# Minibinder variants against a bacterial DUF2442 domain-containing protein

Target, the DUF2442 domain-containing protein: MSSLLRGSEAVDVAVTEDALTVTLSDGRCISAPLVWFPRLKSATASERADWELIGPGDGIHWPQVDEDVSVRWLLSGRC

Starting minibinder, 68 residues: PSFKSVTVTTERKADDEYQLNFIYYDENGNEVARLPVELYAKKGSPEDDLFAEEIAEGMYKKALRMLQ

The site combines an exposed strand edge with a hydrophobic surface. The binder's third strand pairs with the backbone of target Cys29 and Ser31. Its helix lies across target Ile30, Trp73, Leu74 and Leu75, and side chains from both its sheet and its helix surround target Trp36.

All structures and binding effects described here, however plausible, are computed rather than measured. Each design is made from, and compared with, the best one so far, called the reference. Residues belong to the binder unless assigned to the target.

## The helix and the paired strand

Design 1 changes Lys62 to Glu and comes out ahead in the prediction. From the helix, the lysine rests against target Trp73 and Leu74 and hydrogen-bonds to their backbone, whereas the glutamate keeps only the contact with target Trp73. These contacts do not explain the gain. One possibility is that less positive charge suits this region, since Lys61 starts out close to target Arg78. Design 1 becomes the reference.

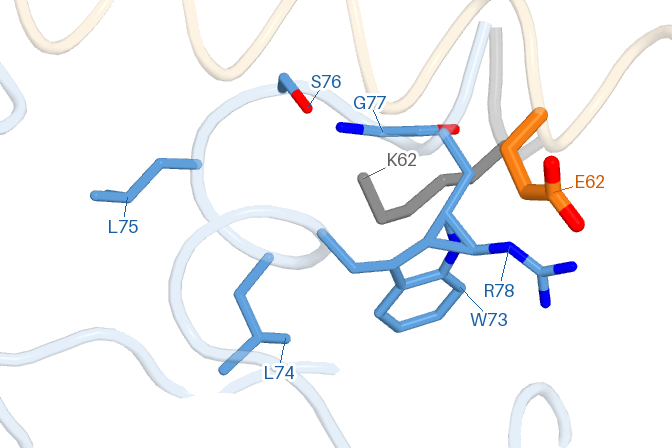
Lys62 to Glu beside target Trp73, Leu74 and Arg78, with the old side chain in gray, the new one in orange and target residues in blue. These views use one predicted model apiece and draw its polar contacts as dashes; the discussion ignores those that don't recur across predictions.

Design 2 combines Tyr40 to Met, Lys42 to Glu and Glu62 to Arg, and falls far behind, with no reliably predicted complex. In the reference, Tyr40 pairs with target Cys29, and Lys42, in a loop, forms a salt bridge with target Asp26. Glu42 would face a like charge, and Arg62 would restore the positive charge just removed. Either could contribute.

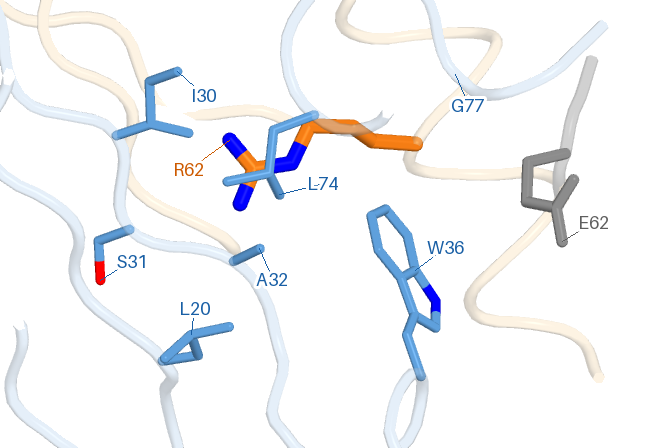
Glu62 to Arg, overlaid on the reference pose, near target Trp36, Leu74 and Gly77.

With Leu39 to Gln and Met59 to Ser, design 3 comes out far behind in the prediction. Leu39 on the third strand covers target Ile30, and Met59 on the helix meets target Trp36. The variant cannot be placed with confidence, plausibly because polar side chains cover these nonpolar surfaces poorly.

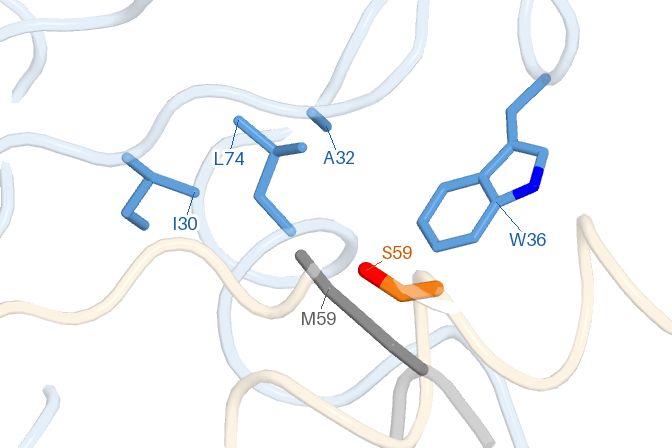
Met59 to Ser, superimposed on the reference pose, with target Ile30, Ala32, Trp36 and Leu74.

Glu38 to Asn and Gly58 to Gln put design 4 far behind, and its binding mode is uncertain. Glu38 bonds to target Ser31 through the backbone, which asparagine could also do. Suspicion therefore falls on position 58, where glycine grazes target Ser76 and Gly77 and there may be little room for a side chain, although neither mutation is tested alone.

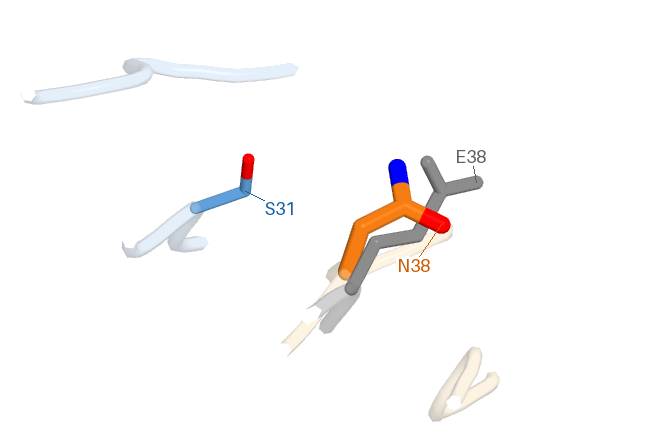
Glu38 to Asn beside target Ser31.

Design 5 carries Gly44 to Asp, Lys61 to Phe and Glu62 to Lys. The prediction places it far behind and yields no dependable complex. Of the three original residues, only Glu62 has a steady partner, target Trp73. Undoing the gain of design 1 may explain part of the loss, but the contacts do not account for its size.

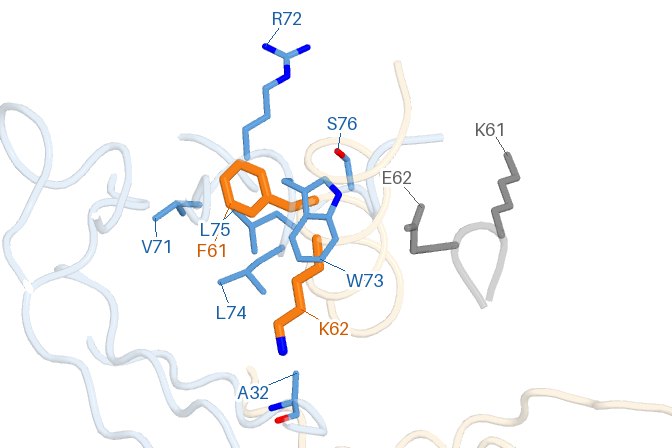
Glu62 to Lys and Lys61 to Phe, overlaid on the reference pose, near target Arg72, Trp73 and Leu74.

## The surface around target Ile30 and Trp36

In design 6, Phe22 to Val, Ala41 to Ile and Lys61 to Gln together come out far behind. Phe22 on the second strand leans against target Trp36, Ala41 only brushes target Arg28, and Lys61 has no lasting contact. No trustworthy arrangement emerges for the variant. Valine may be too short to reach the tryptophan, or isoleucine may crowd the loop.

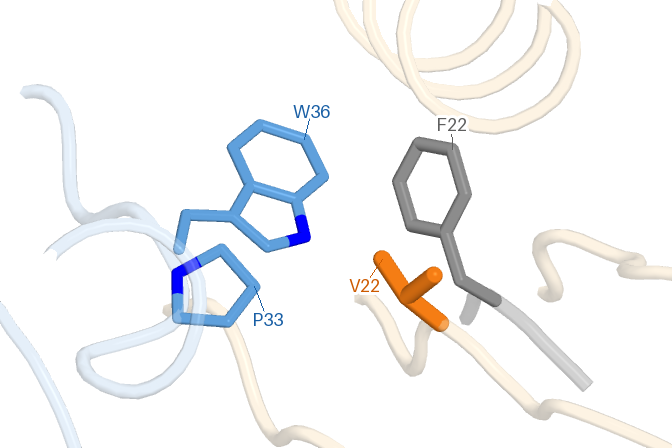
Phe22 to Val with target Pro33 and Trp36.

Design 7 pairs Pro36 to Tyr with Ile55 to Thr and lands far behind, without a well-defined complex. Pro36 makes only glancing contact with target Ser31 and Pro33, while Ile55 sits against target Ile30 and Leu75. A hydroxyl group between those nonpolar side chains is a likely cost, though replacing the proline could also alter the strand.

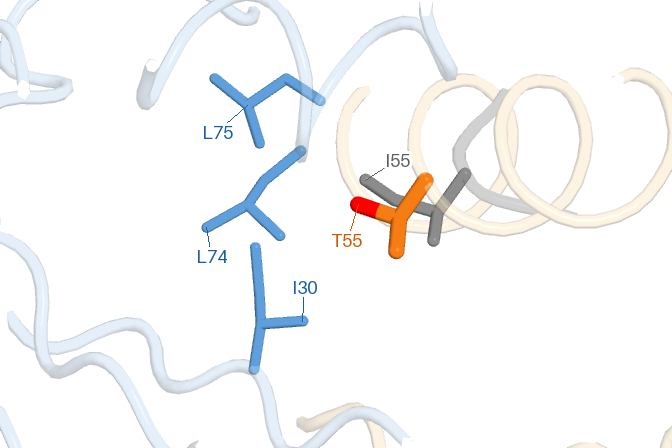
Ile55 to Thr, placed on the reference pose, among target Ile30, Leu74 and Leu75.

Phe51 to Ile and Ile55 to Lys leave design 8 far behind in the prediction. Phe51 spans target Leu4, Arg28 and Ile30, one helical turn from Ile55. The variant's position is unresolved, but it would presumably lose the ring's broad coverage and bring a charge into a hydrophobic patch.

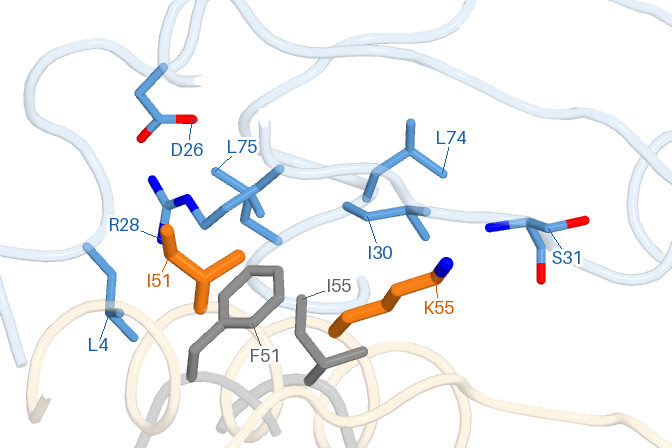
Phe51 to Ile and Ile55 to Lys, overlaid on the reference pose, with target Leu4, Arg28, Ile30 and Leu75.

Design 9 introduces Phe22 to Ile, Phe51 to Ala and Glu54 to Trp, and comes out far behind, with no credible placement on the target. It removes the rings that meet target Trp36 and Ile30. A tryptophan at position 54, where glutamate touches target Leu4, apparently fails to compensate and may carry its own cost.

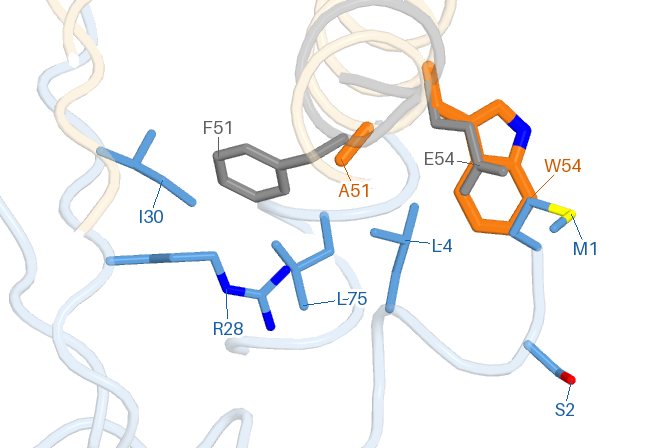
Phe51 to Ala and Glu54 to Trp, superimposed on the reference pose, near target Leu4, Arg28, Ile30 and Leu75.

Design 10, with Phe22 to Ile and Arg65 to Lys, comes out behind. Ile22 still reaches target Trp36, and position 65 has no steady contact in either form. Val37 and Met66, however, lose touch with that tryptophan, while Glu62 gains contact with it and Glu47 with target Leu4. The shape of residue 22 may help organize the surrounding cluster.

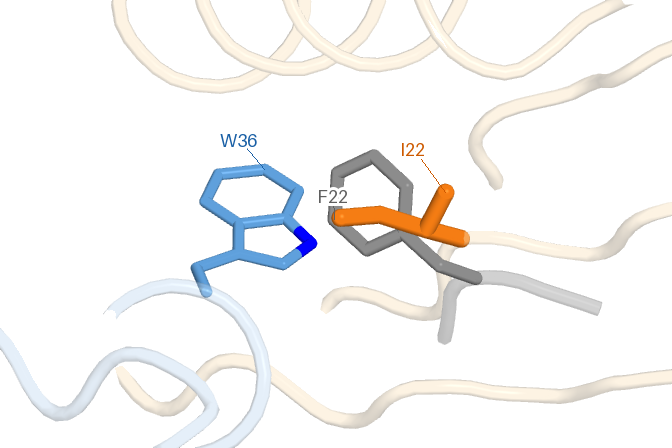
Phe22 to Ile beside target Trp36.

The single mutation Ile55 to Thr sends design 11 far behind in the prediction, and the complex is no longer modelled reliably. Threonine branches like isoleucine but is smaller and polar, so the probable cause is poorer hydrophobic contact with target Ile30 and Leu75. This mutation alone could thus account for the result of design 7.

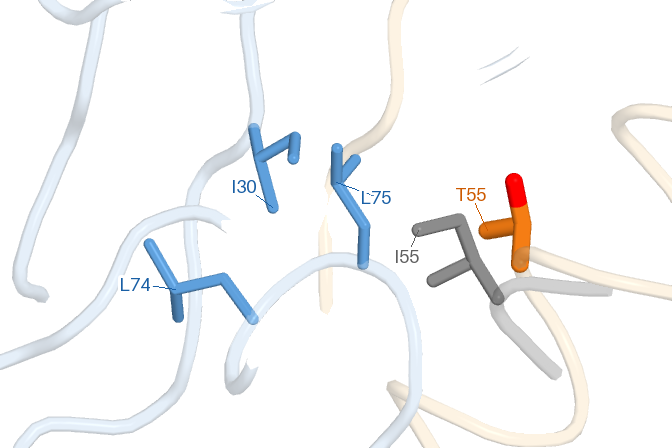
Ile55 to Thr, overlaid on the reference pose, facing target Ile30, Leu74 and Leu75.

Design 12 combines Lys42 to Leu with Met59 to Phe and comes out far ahead. Where methionine contacts only target Trp36, phenylalanine reaches target Ala32, Trp36, Trp73 and Leu74, suggesting that the ring fills a hydrophobic recess. Leu42 gives up the salt bridge to target Asp26 and lies along target Arg28. Lys43 also meets that arginine, and Glu62 touches target Trp36. Phe59 is an appealing explanation, but its share of the gain is not isolated. Both mutations pass into the new reference.

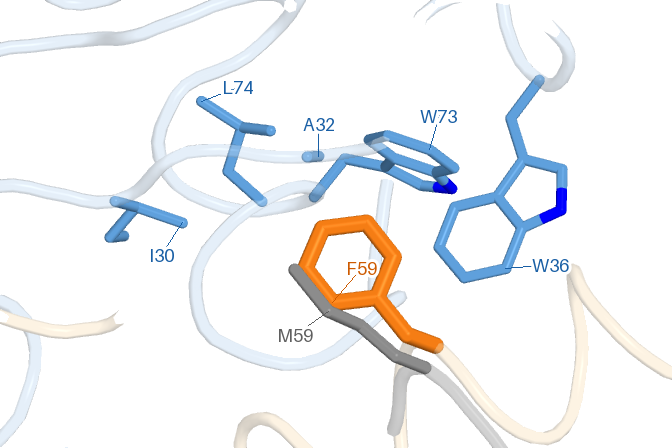
Met59 to Phe among target Ile30, Ala32, Trp36, Trp73 and Leu74.

## The strand edge and the helix near target Leu75

With Glu38 to Tyr, Asp48 to Asn and Glu54 to Asp, design 13 comes out ahead in the prediction. Tyr38 keeps the backbone bond and packing with target Ser31, Asn48 has no steady partner, and Asp54 stays at the fringe near target Leu75 and Ser76. Leu42 picks up target Asp26, while the contacts just gained by Lys43 and Glu62 disappear. These small shifts offer no clear reason for the improvement. All three mutations are carried forward.

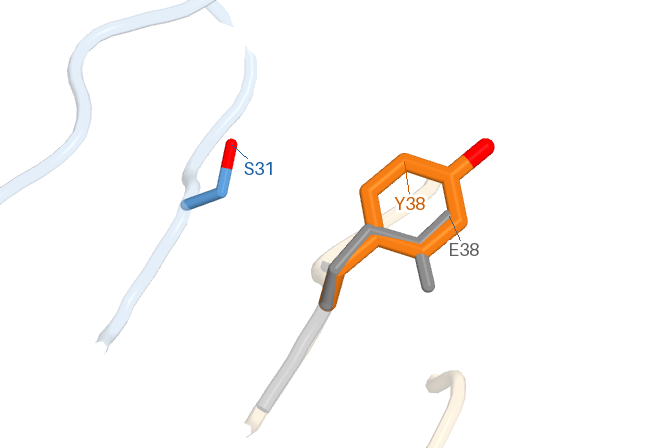
Glu38 to Tyr beside target Ser31.

Design 14 changes only Asp54 to Gly and falls far behind. The aspartate hardly engages the target, yet with glycine Tyr24 loses its hydrogen bond to target Trp36, Leu42 leaves target Asp26 and Ile55 leaves target Ile30, although Glu62 regains target Trp36. Because glycine tends to destabilize helices, the effect may be indirect, through the way the binder sits on the site.

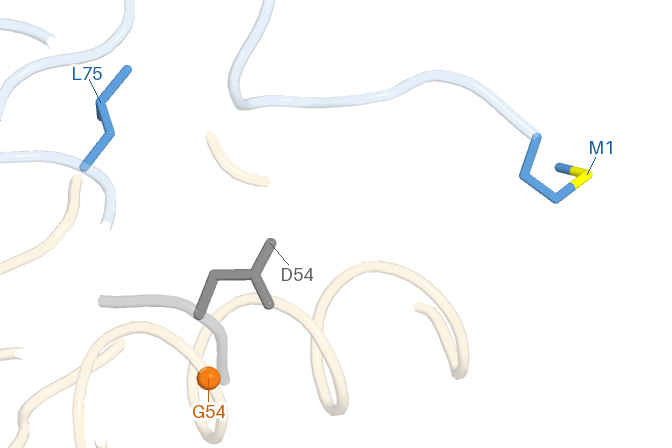
Asp54 to Gly with target Met1 and Leu75.

Asp54 to Glu and Ile55 to Thr place design 15 far behind the reference. Glu54 remains peripheral. Thr55 hydrogen-bonds to the backbone of target Leu75 but lacks isoleucine's nonpolar contacts with target Ile30 and Leu75. Val37 gains target Ala32, while Tyr24, Leu42 and Phe51 lose target Trp36, Asp26 and Arg28, respectively. The new hydrogen bond seems a poor exchange for hydrophobic packing.

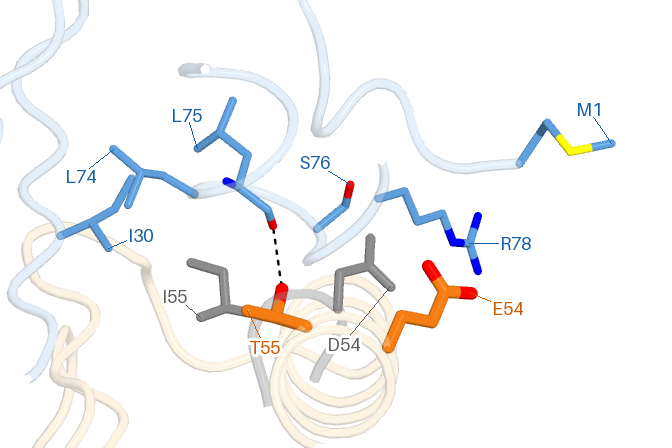
Ile55 to Thr and Asp54 to Glu near target Ile30, Leu74, Leu75 and Ser76.

Design 16 carries Tyr40 to Thr, Asp54 to Glu and Ile55 to Val, and the prediction puts it ahead. Thr40, a residue well suited to strands, preserves the pairing and packing with target Cys29. Val55 no longer reaches target Ile30 but stays against target Leu75 and adds a backbone hydrogen bond to it. Val37 shifts from target Pro33 to target Ala32. The contrast with design 15 suggests that position 55 tolerates a smaller side chain if it is nonpolar, though the two designs also differ at position 40. Design 16 becomes the reference.

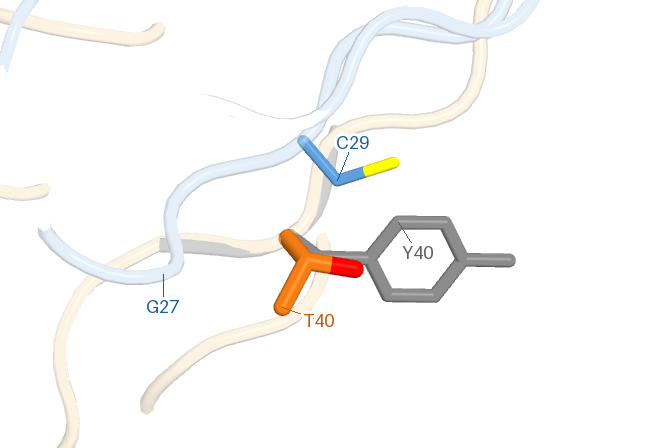
Tyr40 to Thr beside target Gly27 and Cys29.

In design 17, Tyr38 to Ile, Leu42 to Lys and Val55 to Thr come out behind. Ile38 retains the backbone bond to target Ser31 but loses the packing, and Lys42 touches target Asp26 but not target Arg28. Thr55 keeps the backbone bond to target Leu75 and trades nonpolar contact with it for further hydrogen bonding. Phe59 gains target Ile30, which apparently does not offset the thinner packing at the mutated positions.

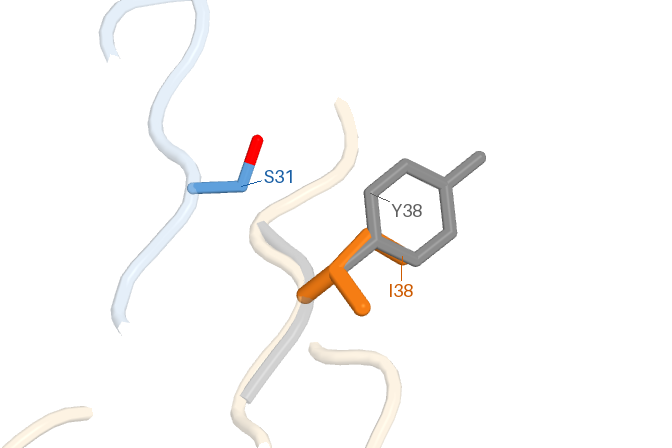
Tyr38 to Ile beside target Ser31.

## The interface as a whole

Design 16 is the best overall and comes out far ahead of the starting minibinder in the prediction. It differs from the start by Glu38 to Tyr, Tyr40 to Thr, Lys42 to Leu, Asp48 to Asn, Ile55 to Val, Met59 to Phe and Lys62 to Glu.

Its sequence: PSFKSVTVTTERKADDEYQLNFIYYDENGNEVARLPVYLTALKGSPENDLFAEEVAEGFYKEALRMLQ

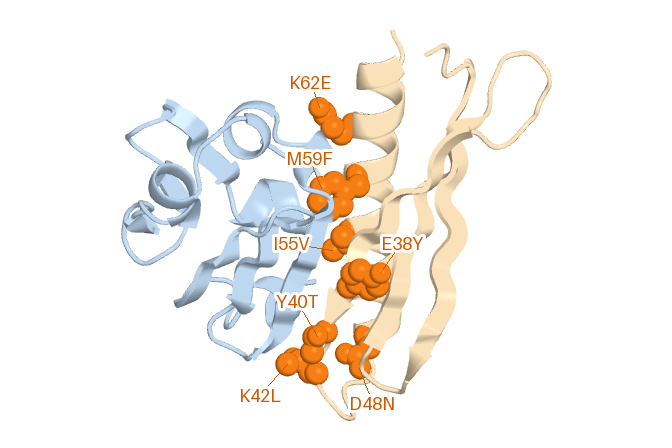
The whole complex of design 16, with the target in pale blue, the binder in pale orange and side chains that differ from the start as orange spheres.

The predictions favor a binder that pairs with the target's strand and covers the adjacent hydrophobic surface. Positions 38 and 40 supply backbone bonds to target Ser31 and Cys29, with tyrosine and threonine in the best design, and Leu39 between them covers target Ile30. Target Trp36 is enclosed by the nonpolar side chains of Phe22, Leu35, Val37, Phe59 and Met66, with a hydrogen bond to Tyr24.

On the helix, the favored pattern is an aromatic ring at 51, valine or isoleucine at 55 against target Leu75, and glutamate rather than lysine at 62 beside target Trp73. Phenylalanine at 59 is favored together with leucine at loop position 42, which lies over target Asp26 and Arg28.

The clearest things to avoid are threonine at 55, even where it adds a hydrogen bond, and glycine at 54 within the helix. On the weaker evidence of combined mutations, the predictions also disfavor smaller, nonaromatic residues at 22 and 51, polar residues at 39 and 59, a charge at 55 and a long side chain at 58.